Shaping a nanobody against a KTSC domain

The target is a small KTSC domain-containing protein from the Sphingomonadaceae.

Target sequence: MPSSVIRRFDYDERDQRLDIEFVSGNRYSYHQVPARIATALRAATSKGSFFNRRIRDHFAFTRREAD

The binder is a 126-residue nanobody.

Starting sequence: QVQLQESGGGLVQAGGSLRLSCAASGGTLEFYVMAWFRQAPGKAREFAAGIDLDGDKTDYEDSVKGRFTISRDNAKNTMYLQMNSLKPEDTAVYYCAATDPGGYLWDSSNFPPMYWGKGTQVTVSS

Predicted complex (target, then binder):
């Protein structure tokens, strides 16, 4: 999966929260994400494929309102 | 904006098969997860099947599992639903839906899809 499906992401290690903005403009916060998952996402050749395999459906999340 | 249009609905006898198509215009489907929902007479619209961005991961409502197969062809900007072993309780208006990959397709009340088709009627006679 090309990185174009994920516009940007950021990881807050203190809160173990992974914030992802998709090219749709919608933003999501994934909770209780171990740091090793965020590190692996950063290193992934296909971040969209990594998201689908390791993050989607694995962590509770909230959808953030678009600006 | 993405616009979705279903086709392939109709009348079929129980035990029969239909293949639904969902064609997109105004944008590409490759950035979206896709799903089929259905609304039977007098009931709420409910999730039937979902498919991820590249088609590797699919999910099905229990009542259709083993009989329905969702697929997508991103090069043709189209999603499909193959429906086999149809039963009268499968009678519904079938809607295609698209959203970003961040949410759950099966939880349309809390995470409504960004785009809906207009629906296609499937009627299964006994």
């Amino acid at each position: 999966m090309p990185s174009s499906v994920i516009r940007r992401f950021d990881y807050d290690e203190r809160d173990q929260r992974l914030d992802i903005e998709f090219v749709s403009g919608n933003r999501y916060s994934y909770h209780q994400v171990p740091a090793r998952i965020a590190t692996a996402l950063r290193a992934a050749t296909s971040k969209g494929s990594f998201f689908n395999r390791r993050i989607r459906d694995h962590f509770a999340f909230t959808r953030r309102e678009a600006d | 904006q993405v616009q979705l249009q279903e086709s392939g609905g109709g009348l079929v006898q129980a035990g029969g098969s239909l293949r639904l198509s969902c064609a997109a215009s105004g944008g590409t489907l490759e950035f979206y997860v896709m799903a089929w929902f259905r609304q039977a007479p007098g009931k709420a619209r409910e999730f039937a099947a979902g498919i991820d961005l590249d088609g590797d991961k699919t999910d099905y409502e229990d009542s259709v599992k083993g009989r329905f197969t969702i697929s997508r062809d991103n090069a043709k900007n189209t999603m499909y639903l193959q429906m086999n072993s149809l039963k009268p309780e499968d009678t519904a208006v079938y809607y295609c839906a698209a959203t970003d990959p961040g949410g759950y397709l099966w939880d349309s009340s809390n995470f409504p899809p960004m785009y809906w088709g207009k629906g296609t009627q499937v009627t299964v006679s006994s």

The site spans the target's N-terminal residues, a group of aromatics (F22, Y28, Y30, F51, F61), the polar S24 and N26, and the charged R56, D57 and R63. The binder meets it with CDR1, CDR2 and CDR3. Numbering runs sequentially along each chain, without an antibody scheme. All structures and binding changes here are computed, and none is confirmed by measurement. Each mutant is built on and compared with the reference, the best design so far, and every mutated position belongs to the binder.

With F to L at position 31 and P to I at position 101, the binder is predicted to bind less tightly. In the reference, F31 of CDR1 lies against target S4, V5 and V23, while P101 of CDR3 rests on target V5, F22 and F51 and makes a backbone hydrogen bond to R56. The mutant has no reliable pose. Both replacements are hydrophobic, so ring shape or rigidity may matter.

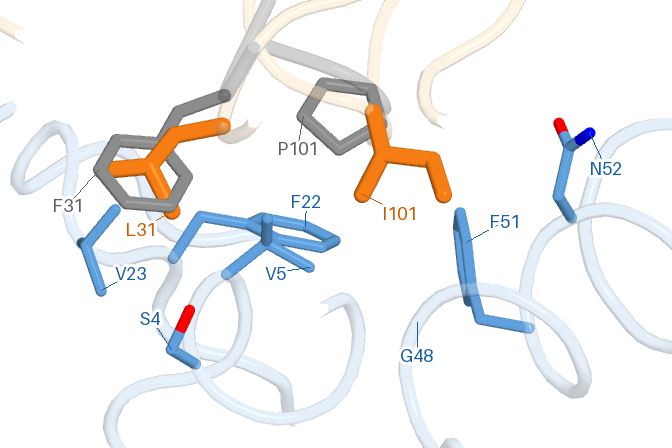
F31L and P101I near target V5, F22, V23 and F51, with old side chains gray, new ones orange and target residues blue. Here and below, any dashes link polar atoms that lie close in one sampled model; some don't hold up in repeat predictions, and the text doesn't count them.

In this model, F to T at position 31 with D to R at position 54 leaves the binder worse at binding. No dependable pose emerges. Threonine offers little of the ring's nonpolar surface, and arginine reverses the charge of a CDR2 residue that lay against target M1. Either could be responsible.

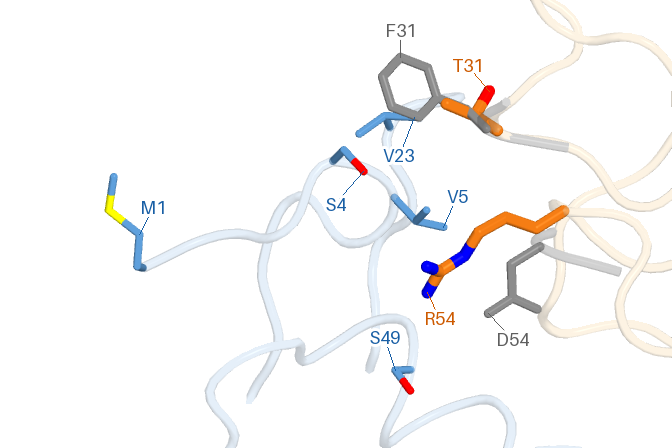
F31T and D54R near target M1, S4, V5 and V23.

Y to G at position 104 with F to Y at position 111 appears to improve predicted binding. Binder Y104 leaned on target D57 and F61, whereas glycine only grazes F61. Binder Y111 keeps the old ring's contacts with target F61 and R63. These contacts do not explain the gain, though glycine may let CDR3 settle more comfortably. Both mutations enter the reference.

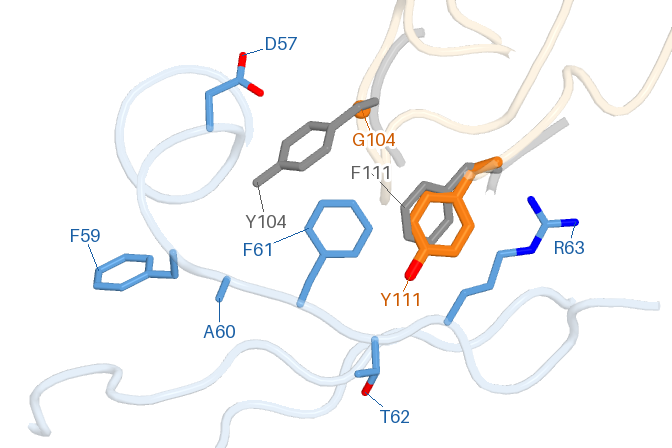
Y104G and F111Y near target D57, F61 and R63.

Substituting D to E at position 52 and G to N at position 103 sharply reduces predicted affinity. Binder position 52 trades a hydrogen bond to target N52 for a salt bridge with R56. Binder G103 brushed target Y28, Y30, R56 and F61; asparagine instead hydrogen-bonds to R63, as does the backbone of binder P112. The new bonds may fail to repay the loss of glycine's flexibility.

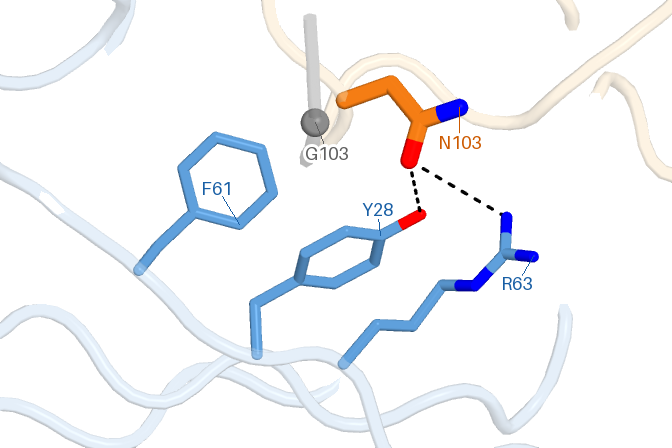
G103N near target Y28, F61 and R63.

With Y to H at position 32 and L to G at position 53, the binder is expected to bind much less tightly. Binder Y32 only skimmed target S24, but L53 sat against target V5. The mutant cannot be placed with confidence. Removing leucine plausibly costs a hydrophobic contact and loosens CDR2, although histidine may contribute.

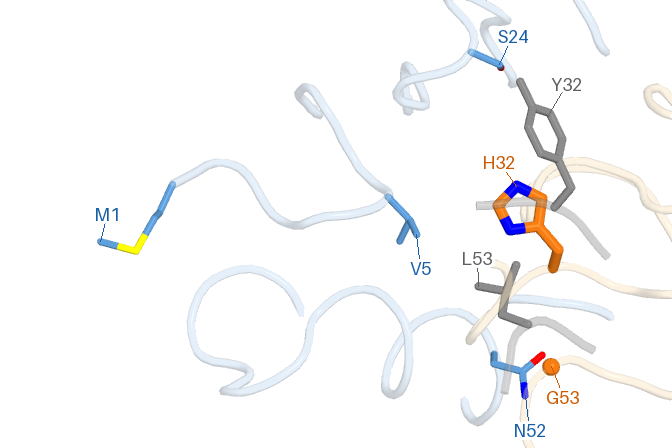
Y32H and L53G near target M1, V5 and S24.

For D to E at position 52 with L to F at position 105, affinity is estimated to be lower than the reference's. Binder E52 again exchanges target N52 for the R56 salt bridge, and F105 loses leucine's faint touch on R56. Binder Y111 and M114 gain contacts with target T62 and N26. Both E52 mutants fall behind, which suggests that the longer acid fits poorly despite its salt bridge.

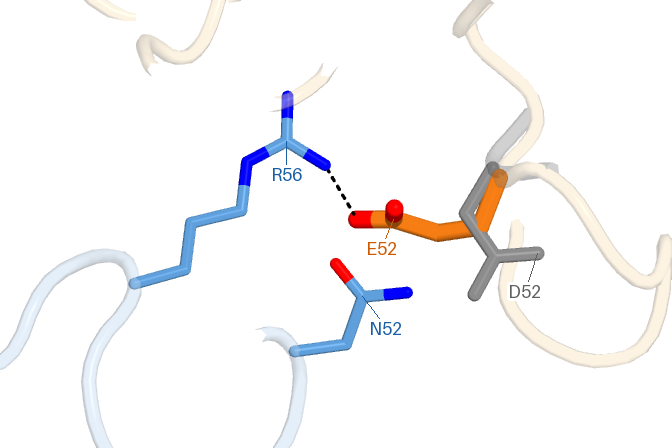
D52E near target N52 and R56.

With D to I at position 100 and G to M at position 102, the binder is predicted to bind far less tightly. In the reference, binder D100 hydrogen-bonds to target S24, N26 and Y28, and the G102 backbone bonds to target Y30. Isoleucine's side chain cannot accept hydrogen bonds, and methionine probably crowds the nearby aromatics. No trustworthy pose results.

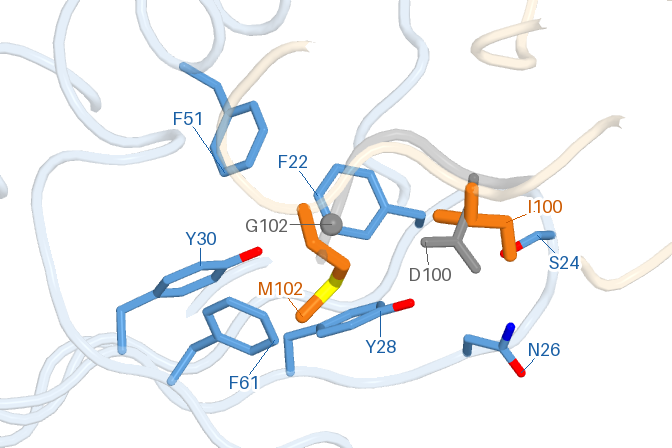
D100I and G102M laid onto the earlier design's pose, near target S24, N26, Y28 and Y30.

In this model, Y to W at position 32 with D to E at position 100 leaves the binder much worse at binding. Its placement is unresolved. Glutamate keeps the charge but adds a methylene, so it may overshoot target S24, N26 and Y28. The bulkier ring at position 32, where tyrosine just reached target S24, could also interfere.

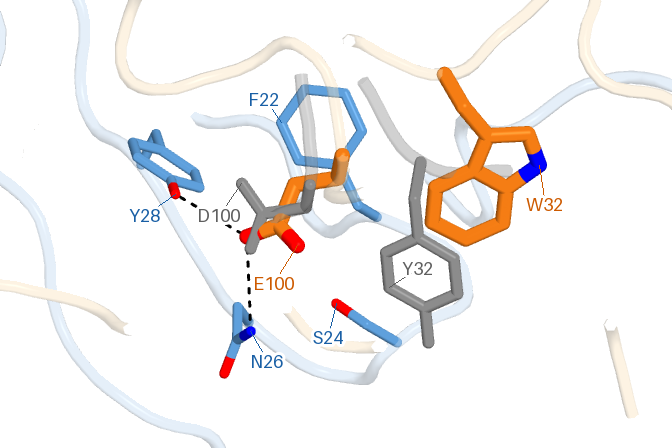
Y32W and D100E near target F22, S24, N26 and Y28.

E to P at position 30 with L to V at position 105 appears to impair predicted binding. Binder position 30 has no lasting contact before or after, and V105 sits more firmly against target R56 than leucine did. The contacts leave the loss unexplained; proline might distort CDR1.

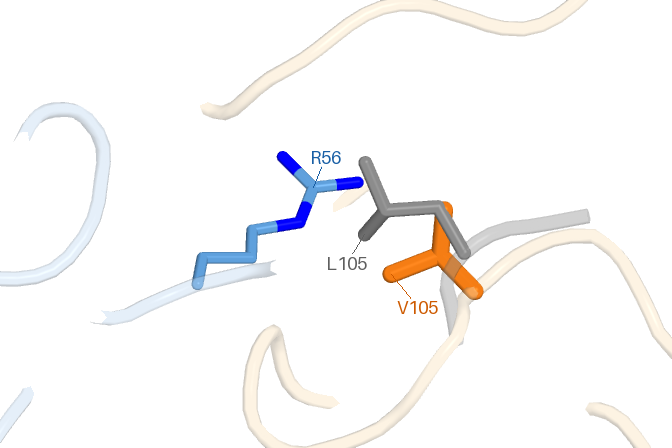
L105V beside target R56.

Substituting D to W at position 100 and P to K at position 101 greatly reduces modelled affinity. No convincing pose is found. Tryptophan puts a large ring where a small acid bonded to target S24, N26 and Y28, and lysine brings charge to the nonpolar patch of target V5, F22 and F51. Both look like chemical mismatches.

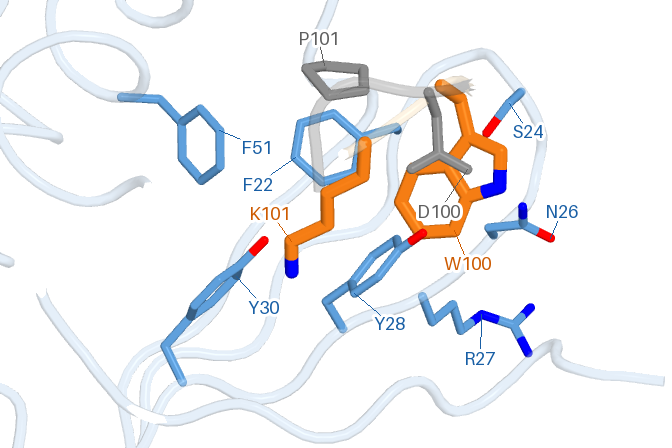
D100W and P101K laid onto the earlier design's pose, near target F22, N26, Y28 and F51.

With E to Y at position 30 and G to K at position 102, the binder is expected to bind much less tightly. The pose is uncertain. Binder E30 had no stable contact to lose, so suspicion falls on lysine, which is long and charged where glycine brought the backbone close to target Y30.

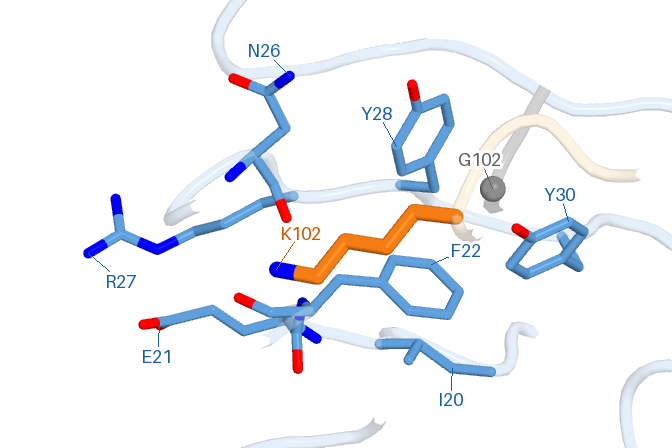
G102K laid onto the earlier design's pose, near target F22, Y28 and Y30.

For D to Q at position 54 with G to K at position 102, estimated affinity is far below the reference's. Again there is no reliable pose. Binder D54 makes no persistent contact in the current reference. Two different partners now give the same result with K102, strengthening the inference that lysine does not fit beside target Y30.

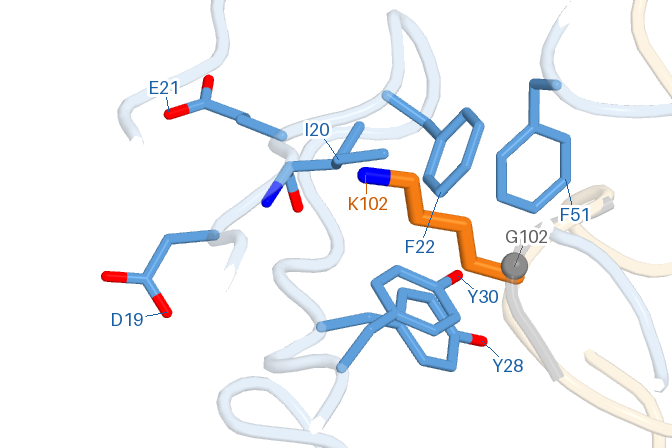
G102K laid onto the earlier design's pose, near target F22, Y30 and F51.

With D to I at position 100 and P to E at position 112, the binder is predicted to bind far less tightly. Binder P112 only brushed target R63. Glutamate might pair with that arginine, but no credible pose forms. The likelier problem is again the removal of the acid that bonds to target S24, N26 and Y28.

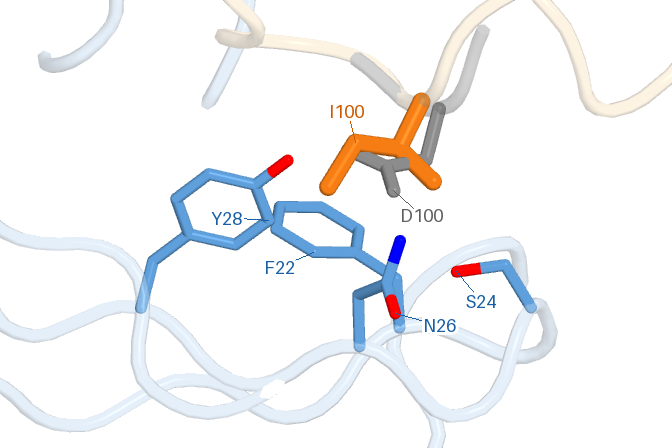
D100I laid onto the earlier design's pose, near target S24, N26 and Y28.

In this model, L to V at position 53 with Y to D at position 111 leaves the binder worse at binding. Binder V53 still contacts target V5. Binder D111 lies against target Y28 and F61 and forms a salt bridge with R63, which also bonds to the binder's P112 backbone. However, binder D100 loses its hydrogen bond to target Y28, so a gain at the edge may come at the centre's expense.

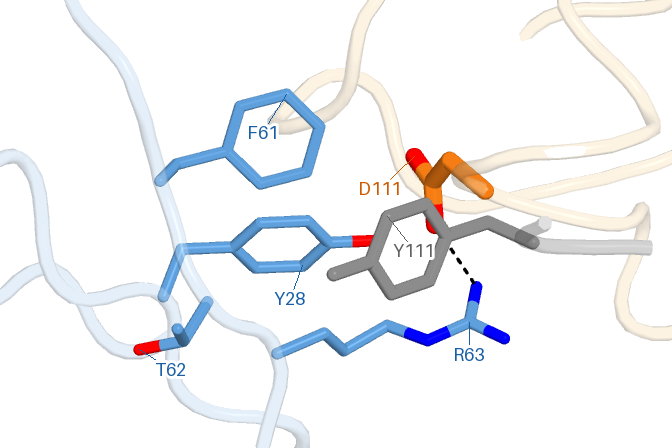
Y111D near target Y28, F61 and R63.

P to R at position 101 with Y to G at position 111 appears to impair predicted binding severely. The model settles on no clear pose. Arginine carries bulk and charge toward target V5, F22 and F51, while glycine removes the ring that covered target F61 and R63. Two CDR3 supports probably go at once.

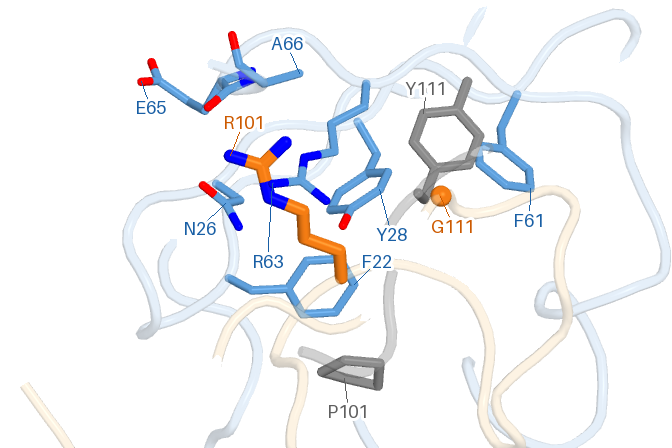
P101R and Y111G laid onto the earlier design's pose, near target F22, F61 and R63.

Substituting G to A at position 102 and G to R at position 104 greatly enhances predicted affinity. Binder A102 keeps the backbone bond to target Y30 and adds contacts with F22, Y28 and F61. A methyl group seems to fill a space too small for methionine or lysine. Where G104 grazed target F61, R104 lies against target D57 and bonds to it through the backbone. Binder Y32, D100 and P101 also gain packing on target S24, F22 and M1, respectively. The two mutations cannot be credited separately, and both enter the reference.

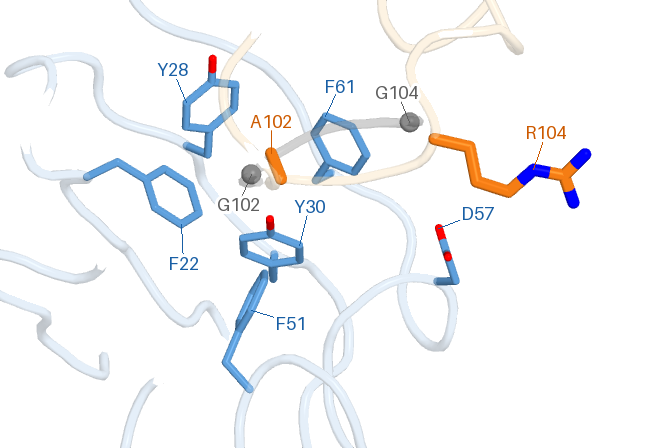
G102A and G104R near target F22, Y28, Y30, D57 and F61.

With F to M at position 31 and L to V at position 53, the binder is expected to bind much less tightly. Binder M31 keeps target V5 and V23 but gives up P2, which F31 now reaches. Binder L53 now rests on target M1, whereas valine only skims N52 and R56. Binder Y32 and P101 also lose their packing on target S24 and M1. The mutant seems to release the target's N-terminus.

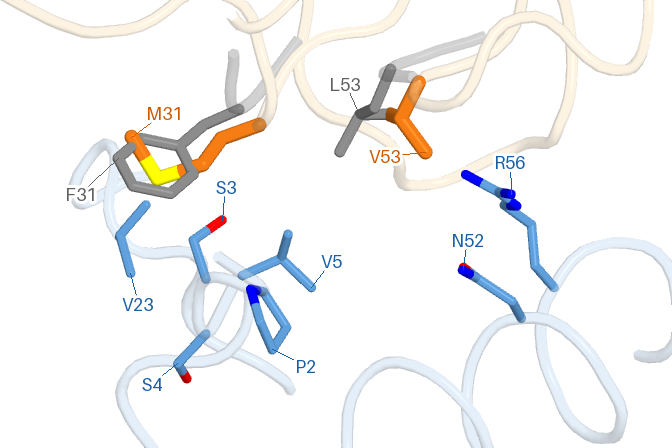
F31M and L53V near target P2, V5, V23, N52 and R56.

For P to V at position 101 with P to Y at position 112, estimated affinity is far below the reference's. No dependable pose remains. Binder P101 nestled against target M1, V5 and F22, while P112 hardly reached R63. Valine is nonpolar and similar in size, so the loss of proline's backbone constraint, at either position, may be the cause.

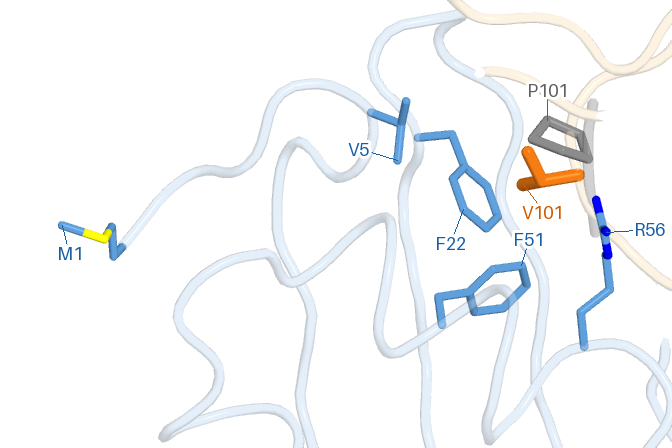
P101V near target M1, V5, F22, F51 and R56.

With E to Y at position 30 and V to Y at position 33, the binder is predicted to bind far less tightly. Binder Y30 brushes target S46 and S49, where glutamate had no steady partner. Binder Y33 presses on target R56, which valine only grazed, and binder D52 swaps the reference's salt bridge with R56 for a hydrogen bond to target N52. Binder P101 gains target F51 but loses M1, Y32 loses S24, and R104 gains a salt bridge with D57. The added bulk probably shifts an interface that already fits.

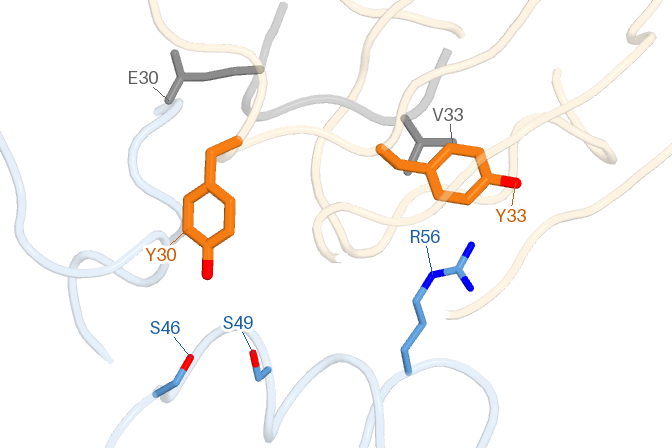
E30Y and V33Y near target S46, S49 and R56.

The best design overall carries G to A at position 102, Y to R at position 104 (by way of glycine) and F to Y at position 111. It is predicted to bind far better than the start, with moderate confidence in the modelled interface.

Final sequence: QVQLQESGGGLVQAGGSLRLSCAASGGTLEFYVMAWFRQAPGKAREFAAGIDLDGDKTDYEDSVKGRFTISRDNAKNTMYLQMNSLKPEDTAVYYCAATDPAGRLWDSSNYPPMYWGKGTQVTVSS

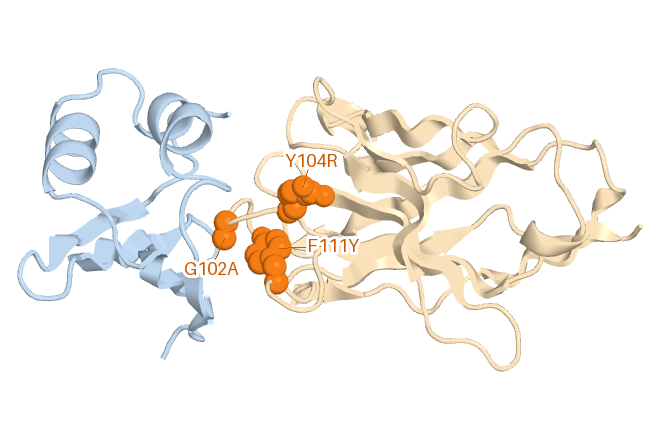
The final complex, with the target pale blue, the binder pale orange and side chains that differ from the start as orange spheres.

Because mutations come in pairs, each preference is an inference. The predictions favor a CDR3 core with a short acid at position 100 for target S24, N26 and Y28, proline at 101 against target M1, V5 and F22, and alanine at 102 among the target's aromatics. They favor glycine at 103 and arginine at 104, with backbone bonds to target R56 and D57, and an aromatic at 111 against target F61. Around this core, they favor binder F31 and L53 covering the target's N-terminal residues, and binder D52 beside target R56.

They disfavor replacing binder D100 or P101, long side chains at 102, and added bulk at 32 or 33. A new salt bridge or hydrogen bond does not by itself signal better predicted binding, especially if the central contacts shift to make room for it.